# Substitutions in a minibinder against ureidoglycolate hydrolase

The binder covered a broad surface of β-strands and connecting loops on ureidoglycolate hydrolase, an enzyme from flowering plants (Mesangiospermae). All structures and binding outcomes here were predicted by computation, and none came from an assay.

Target sequence, possibly one domain of the protein: MHIEDRPLKFSTITHHASVTQCLGSIGSHVWYLGVAKPSIVDPAEIKGTAGADLVQSKCGHFYTPPSVDDVRVFKISGPKFLKLDRGTWHAGPLFLGKTMDFYNLELSNTNVVDHTTHSFKKNKVVFSIDE

Starting binder, 64 residues: MKEIKLPVYEVNAEAAKKQGLTVIETEGIFNAKTPEELLEVLKKVAPEEGEELLKLRELNRRSQ

This is the structural model for those sequences.
Amino acid sequence: MHIEDRPLKFSTITHHASVTQCLGSIGSHVWYLGVAKPSIVDPAEIKGTAGADLVQSKCGHFYTPPSVDDVRVFKISGPKFLKLDRGTWHAGPLFLGKTMDFYNLELSNTNVVDHTTHSFKKNKVVFSIDE
Amino acid sequence: MKEIKLPVYEVNAEAAKKQGLTVIETEGIFNAKTPEELLEVLKKVAPEEGEELLKLRELNRRSQ
Repeated sequence: MHIEDRPLKFSTITHHASVTQCLGSIGSHVWYLGVAKPSIVDPAEIKGTAGADLVQSKCGHFYTPPSVDDVRVFKISGPKFLKLDRGTWHAGPLFLGKTMDFYNLELSNTNVVDHTTHSFKKNKVVFSIDE
Repeated sequence: MKEIKLPVYEVNAEAAKKQGLTVIETEGIFNAKTPEELLEVLKKVAPEEGEELLKLRELNRRSQ
């Protein structure tokens, strides 16, 4: 039984331009991950007006901001890892009511600090998980 | 603040791939205490993903 029963929520989402991440629950507990597909772009390949919505991160890469409609939630059950490609947006890991331990492996081919966060609070949106 | 309730999808390989994720399934509970032990587990159950991660670990250690 959960000690505290509260809804799972997030309003920010993060990606890494240069980091490959592998994430899994120690003990194979149930957890959730908010995700959105990669949106990193090469500005040299942008044509016409497509570059009008580009954002340059603090670490220098370019991306299109994820939209509200891009956000998905996965439930992870059982003995699974998720390997996140560079640029995949994520929020979490999220879980109900108690502490949870995770394996978290972050590997990069550079030493550049690489945390890019997008907030949906400016859209006045909070996502919740409909379990 | 507008709350948007997102439906939950049990993760599967095809749906995860569309979001830029790879699902690596293991055989039951694993107990790795170091990054090296974790990479050994991943290499056994997902050889291609494990080899990619090992290669990145070597580059990461050298690219200081």

The starting binder ran its first strand along target Lys124 to Asp130, and the following loop beside target Val73 to Ser77. Its second strand paired with target Phe81 to Lys83, and its third lay near target Leu107. Each trial placed substitutions in the running best binder and was compared with it.

## 1. Binder positions 1 and 39

The predicted binding outlook for Met1Leu and Leu39Met was neutral. At the binder's N-terminus, Leu1 kept contact with target Lys124 and Val126 but lost Lys121 and Val125. In the third helix, Met39 gave up leucine's packing against target Leu105. These contacts appeared dispensable, and the starting design remained the running best.

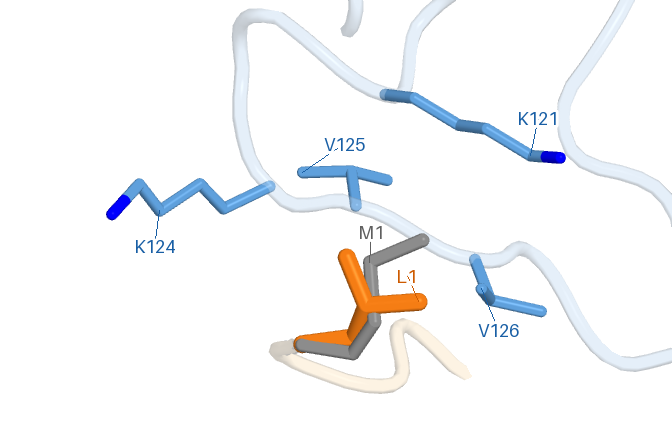
Met1Leu beside target Lys121, Lys124, Val125 and Val126, with the old side chain gray, the new one orange and target residues blue. Throughout, dashed lines are the polar contacts of just the one model drawn; the description keeps to bonds found in a majority of the models.

## 2. Binder positions 53 and 60

With Leu53Asn and Asn60Arg, the binder was expected to bind more tightly. The pose shifted. In the third strand, Leu53 had packed against target Lys83 and Leu107, whereas Asn53 hydrogen-bonded to target Ser108, backbone to backbone. Asn60 had touched Ser108, while Arg60 reached target Thr99 and formed a salt bridge with Asp101. The strand's new alignment along the target plausibly helped, and both substitutions were carried forward.

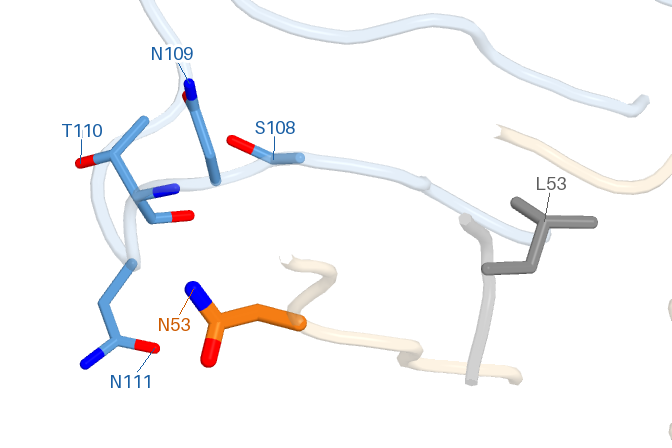
Leu53Asn beside target Ser108 to Asn111, with the old binder laid onto the new pose.

## 3. Binder positions 21, 54, 56 and 57

Leu21Asp, Leu54Gln, Leu56Arg and Arg57Glu were predicted to impair binding greatly. In the second strand, Leu21 had sat among target Val35, Phe74, Leu82, Leu84 and Thr88. In a shifted pose, Asp21 left that largely nonpolar patch for a salt bridge with target Arg72. Gln54 still touched target Leu107, but Arg56 lost packing against target Tyr103 and Leu105, and Glu57 lost the backbone bond to target Asn104 and the salt bridge to Glu106. Disturbing both strands together probably explained the loss.

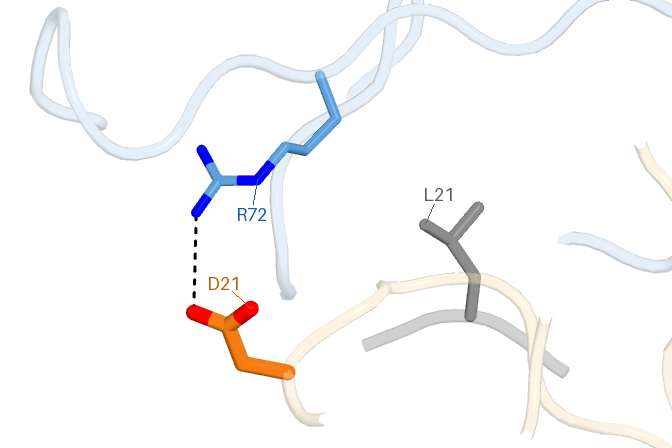
Leu21Asp beside target Arg72, with the old binder laid onto the new pose.

## 4. Binder positions 8, 55, 57 and 59

Val8Ala, Lys55Arg, Arg57Lys and Leu59Lys, placed in the running best, left predicted binding about where it was. The smaller Ala8 kept target Tyr32 but lost Lys75 and Ile129. The new third-strand residues preserved the backbone bonds to target Glu106, Asn104 and Phe102, which may explain the tolerance. The running best stood.

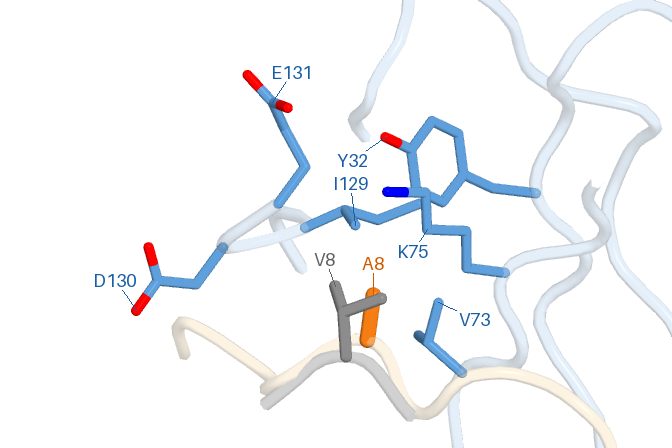
Val8Ala near target Tyr32, Lys75 and Ile129.

## 5. Binder positions 11 and 22

For Val11Phe and Thr22Gln, the predicted binding outlook was negative. Loop residue Val11 had packed against target Phe74 and Ile76. Phe11 traded Ile76 for Lys80 and Leu82, and binder Glu10 lost its hydrogen bonds to target Ser77. The ring may have been too bulky here. Gln22 added a hydrogen bond to target Asp85, but neither substitution was kept.

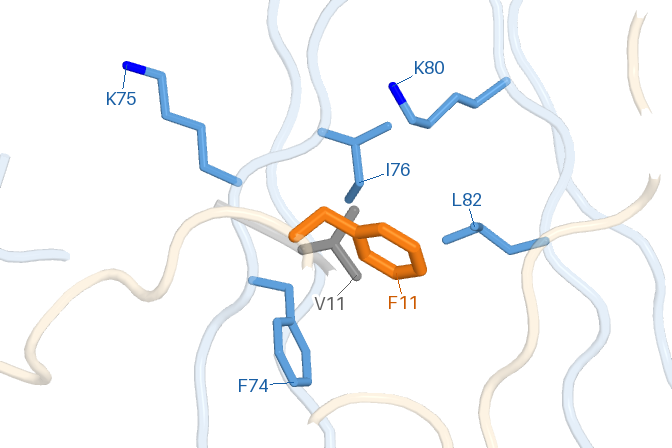
Val11Phe among target Phe74, Ile76, Lys80 and Leu82.

## 6. Binder positions 21 and 62

With Leu21Trp and Arg62Asp, the binder was expected to bind less tightly. Trp21 retained leucine's nonpolar partners but lost target Thr88, and binder Glu10 again released target Ser77. Position 62 only grazed the target before and after. An oversized indole was a plausible cause, although the charge reversal could also have contributed.

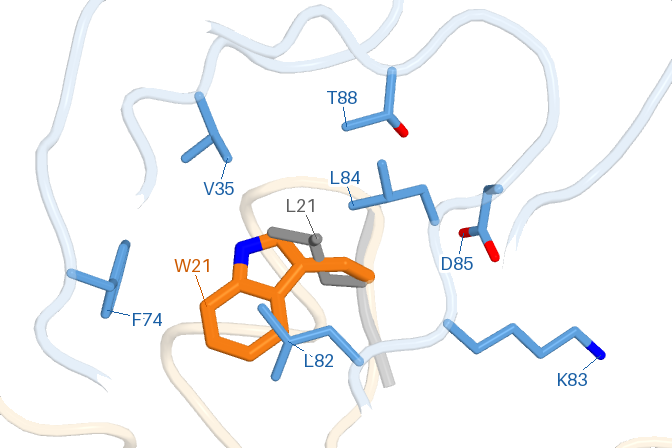
Leu21Trp among target Val35, Phe74, Leu82, Leu84 and Thr88.

## 7. Binder positions 11, 39, 59 and 61

Val11Glu, Leu39Gly, Leu59Ala and Arg61Ser amounted to a large predicted impairment. Glu11 exchanged nonpolar packing and its backbone bond to target Lys75 for a salt bridge with Lys80. Gly39 lost target Leu105. Ala59 and Ser61 lost their backbone bonds to target Phe102 and Met100, and Ser61 no longer covered target Pro93, Phe95 and Phe102 as arginine had. Several anchors seemed to have loosened at once.

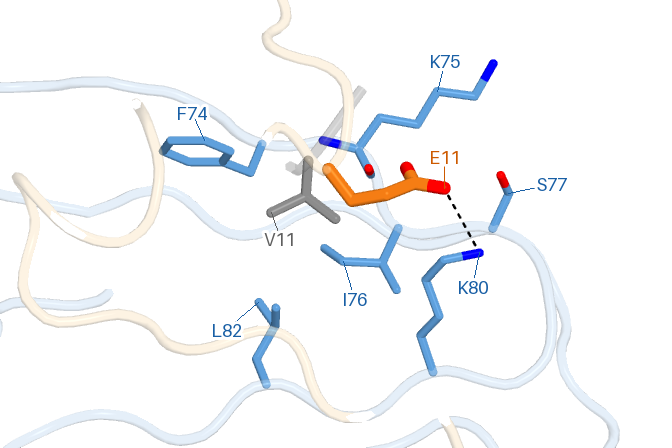
Val11Glu near target Phe74, Ile76 and Lys80.

## 8. Binder positions 4, 7, 20 and 59

Ile4Gly, Pro7Asn, Gly20Leu and Leu59His, placed in the running best, shifted predicted binding very unfavorably. Gly4 lost isoleucine's packing against target Val125 and Phe127, and the first strand lost backbone bonds to target Ser128 and Asp130. Glycine, flexible and without a side chain, generally supports strands poorly. Leu20 touched target Lys37 but lost the loop's bonds to Asp85 and Thr88. Asn7 remained peripheral, and His59 kept its backbone pairing.

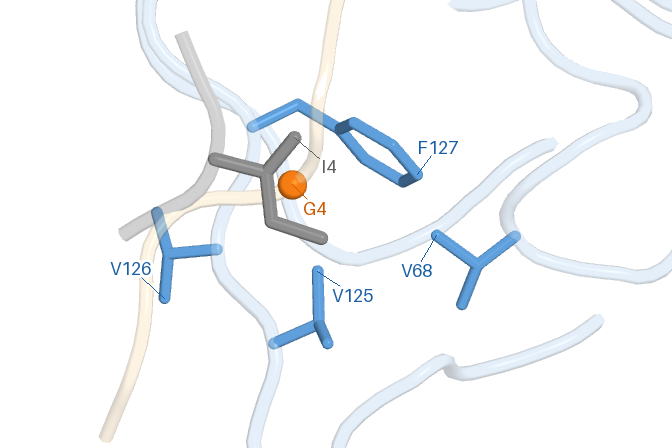
Ile4Gly near target Val68, Val125, Val126 and Phe127.

## 9. Binder positions 3, 4, 48 and 61

Glu3Asp, Ile4Phe, Glu48Ala and Arg61Ser gave a negative outlook for predicted binding. Asp3 kept the salt bridge to target Lys9 but lost Ser128, and Ala48 lost the salt bridge to target Lys83. Ser61 stayed paired but no longer reached target Pro93. These shorter side chains may have cost more than Phe4 gained by reaching target Val68.

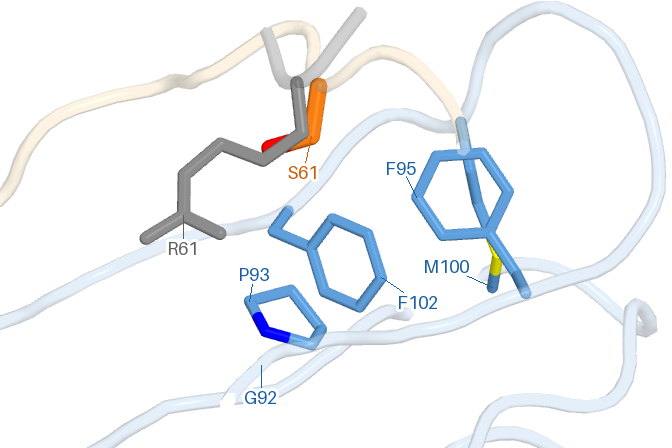
Arg61Ser beside target Pro93, Phe95, Met100 and Phe102.

## 10. Binder positions 9 and 11

With Tyr9Glu and Val11Ile, the binder was expected to bind about as tightly. Glu9 added a salt bridge to target Arg72. Ile11, branched like valine, kept target Phe74 and Ile76 and also reached Leu82. Binder Glu10 traded its bonds to target Ser77 for a salt bridge with Lys75, so those bonds appeared replaceable. Neither substitution was carried forward.

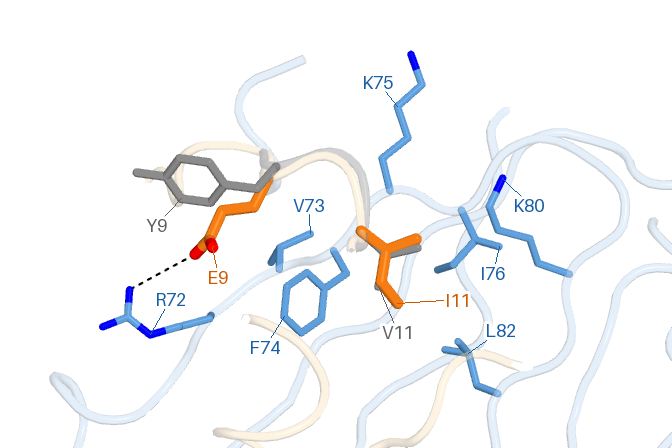
Val11Ile and Tyr9Glu beside target Arg72, Phe74, Ile76 and Leu82.

## 11. Binder positions 11 and 56

Val11Tyr and Leu56His were a probable impairment to predicted binding. The pose shifted, and Tyr11 touched only target Lys80, losing Phe74, Ile76 and the backbone bond to Lys75. His56 left target Tyr103 and Leu105 for a backbone bond with Ser108. Both sites seemed to prefer their aliphatic residues.

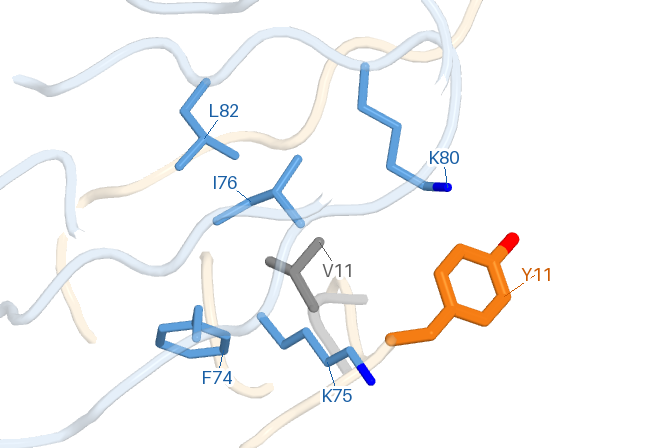
Val11Tyr near target Phe74, Ile76 and Lys80.

## 12. Binder positions 5, 21, 58 and 61

Lys5Gln, Leu21Lys, Glu58Gln and Arg61Tyr, placed in the running best, left predicted binding roughly unchanged. Gln5 loosened from target Asp130, while Gln58 and Tyr61 kept their predecessors' contacts. In a shifted pose, Lys21 left the nonpolar patch and lay near the like-charged target Arg72. New backbone bonds from binder Gly28 and Phe30 to target Lys83 and Phe81 may have compensated, as may the ring at 61. The running best was retained.

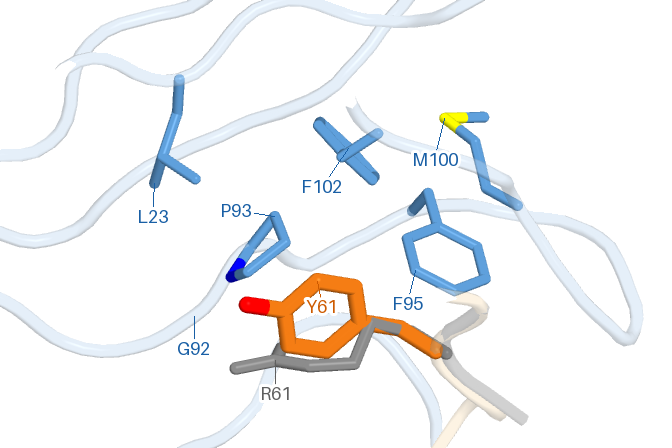
Arg61Tyr beside target Pro93, Phe95, Met100 and Phe102.

## 13. Binder positions 10 and 21

The predicted binding outlook for Glu10Ile and Leu21Arg was strongly negative. Ile10 lost the hydrogen bonds to target Ser77, and Arg21 found no lasting partner. Binder Ala15 and Gln19 also lost target Phe74 and Val35. Vacating the nonpolar patch probably hurt, although the contacts did not fully explain why the design with Lys21 had fared so much better.

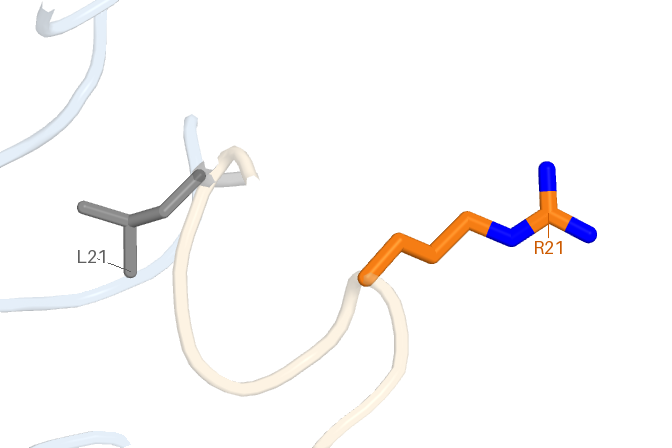
Leu21Arg, with the old binder laid onto the new pose and no target residue close enough to draw.

## 14. Binder positions 6, 51, 61 and 63

With Leu6Trp, Glu51Tyr, Arg61Gln and Ser63Tyr, the binder was expected to bind less tightly. Trp6 reached target Val68 but lost Val73 and the backbone bond to Asp130, while Gln61 lost target Pro93. Tyr51 gained target Leu105, and Tyr63 gained target Arg6, Pro7 and Phe95. The added aromatic contacts apparently did not make up for the losses along the strands.

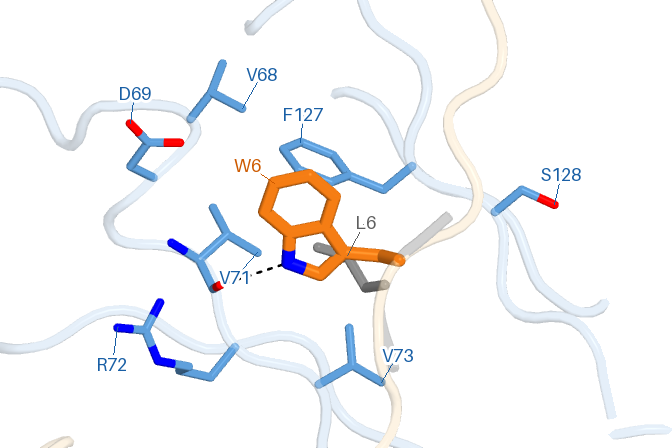
Leu6Trp among target Val68, Val71, Val73 and Phe127.

## 15. Binder positions 35 and 56

Pro35Tyr and Leu56Ile were predicted to impair binding. Pro35, in the third helix, and Leu56, in the third strand, had both packed against target Tyr103. Tyr35 made no stable contact, and Ile56, which branches closer to the backbone, kept only target Leu105. Uncovering Tyr103 was the likely cost.

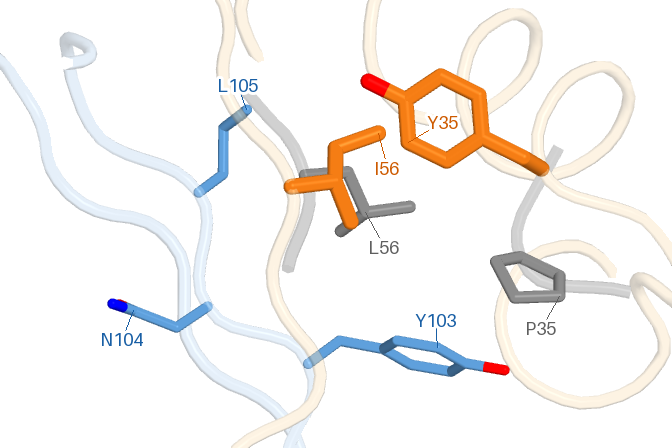
Leu56Ile and Pro35Tyr near target Tyr103, Asn104 and Leu105.

## 16. Binder positions 2, 57, 59 and 61

Lys2Trp, Arg57Ser, Leu59Thr and Arg61Phe, placed in the running best, shifted predicted binding favorably. All kept their backbone pairing. Trp2 added packing against target Lys124. Ser57 replaced the salt bridge to target Glu106 with a hydrogen bond to the Asn104 backbone, while Thr59 gave up packing on Asn104. Phe61 covered target Pro93, Phe95 and Phe102, where a nonpolar ring plausibly fitted better than a charged chain. No substitution could be credited alone, and all four were carried forward.

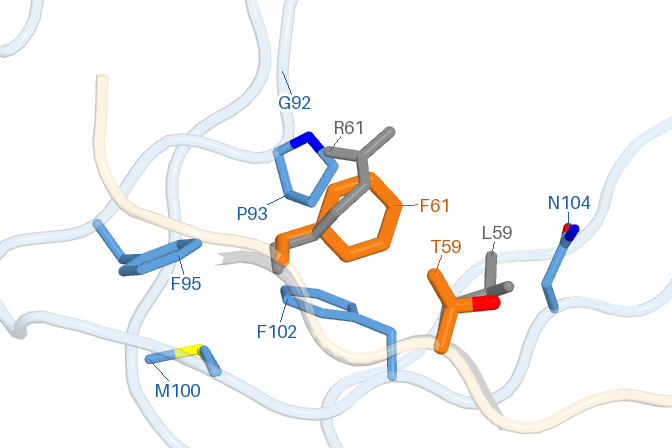
Arg61Phe and Leu59Thr beside target Pro93, Phe95, Phe102 and Asn104.

## 17. Binder positions 3, 10, 48 and 51

For Glu3Asp, Glu10Gln, Glu48Asp and Glu51Phe, the predicted binding outlook was negative. Asp3 lost packing on target Ser128, and Gln10 lost the bond to the target Ser77 backbone. Loop residue Glu51 had bonded to target Thr20 and Arg86, whereas Phe51 packed against Cys22, Lys83 and Leu105. Because Asp48 took over both polar partners, the contacts did not clearly explain the decline.

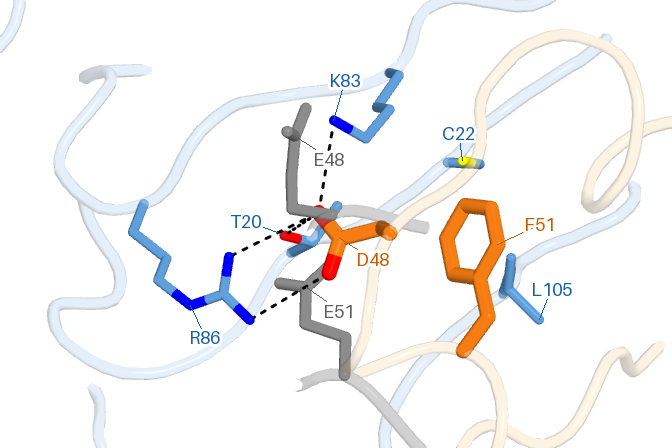
Glu51Phe and Glu48Asp near target Thr20, Cys22, Lys83, Arg86 and Leu105, with the old binder laid onto the new pose.

## 18. Binder positions 22, 24, 53 and 63

With Thr22Asp, Ile24Gln, Asn53Tyr and Ser63Tyr, the binder was expected to bind far less tightly. Asp22 kept its contacts, but Gln24 lost packing on target Lys83. Asn53 had hydrogen-bonded to target Ser108, Thr110 and Asn111, whereas Tyr53 only packed against Leu107. Tyr63 lost the backbone bond to target Lys98. Loosening both ends of the third strand probably contributed.

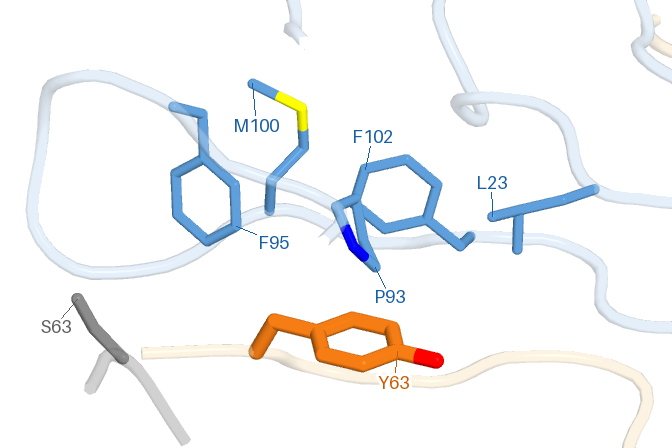
Ser63Tyr near target Pro93, Phe95 and Phe102, with the old binder laid onto the new pose.

## 19. Binder positions 57 and 60

Ser57Arg and Arg60Asn, both returns to starting residues, were a predicted impairment. Arg57 kept its backbone pairing but lost serine's additional bond to target Asn104. Asn60 reduced the salt bridge with target Asp101 to a hydrogen bond and lost Thr99. This suggested that at least one of the earlier substitutions had been useful.

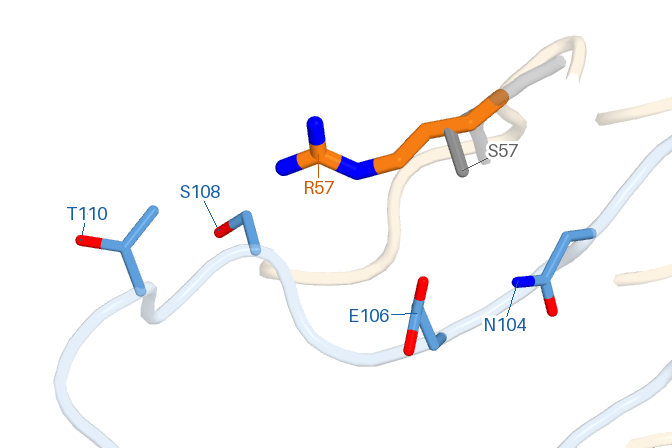
Ser57Arg near target Asn104, Glu106 and Ser108.

## What the predictions favored

The best design came from trial 16 and carried Lys2Trp, Leu53Asn, Arg57Ser, Leu59Thr, Asn60Arg and Arg61Phe. It was predicted to bind far better than the starting design, with a confidently modelled interface.

Final binder: MWEIKLPVYEVNAEAAKKQGLTVIETEGIFNAKTPEELLEVLKKVAPEEGEENLKLSETRFRSQ

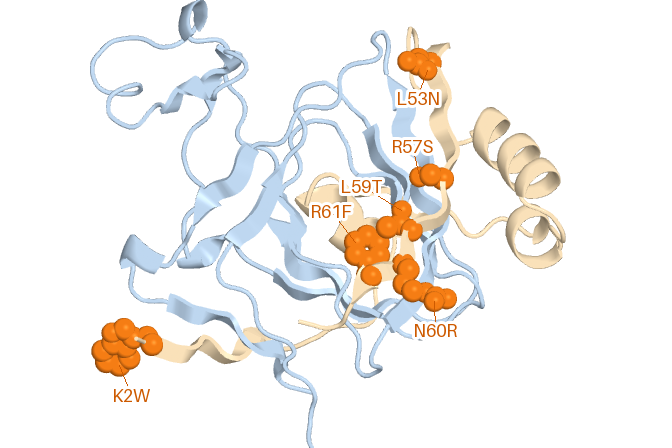
The final complex, with the target pale blue, the binder pale orange and side chains that differ from the start as orange spheres.

Because substitutions came in groups, each preference was an inference. The predictions favored backbone pairing along target Lys124 to Ser128, Val73 to Lys75, Phe81 to Asp85 and Lys98 to Ser108. They favored moderately sized aliphatic side chains on the binder: Ile4 and Leu6 against target Phe127, valine or isoleucine at 11 against target Phe74 and Ile76, Leu21 in the patch around target Val35 and Leu84, and Leu56 with Pro35 over target Tyr103.

Along the binder's third strand, they favored Asn53 bonding to target Thr110 and Asn111, a small polar residue at 57, Arg60 opposite target Asp101, and an aromatic ring at 61 against target Pro93, Phe95 and Phe102. They disfavored designs with glycine at 4, a large residue at 20, aromatic rings at 4, 6, 11, 21, 53 or 63, small polar residues at 61, or charge at 11, 21 or 56, with Lys21 tolerated only in a rearranged pose.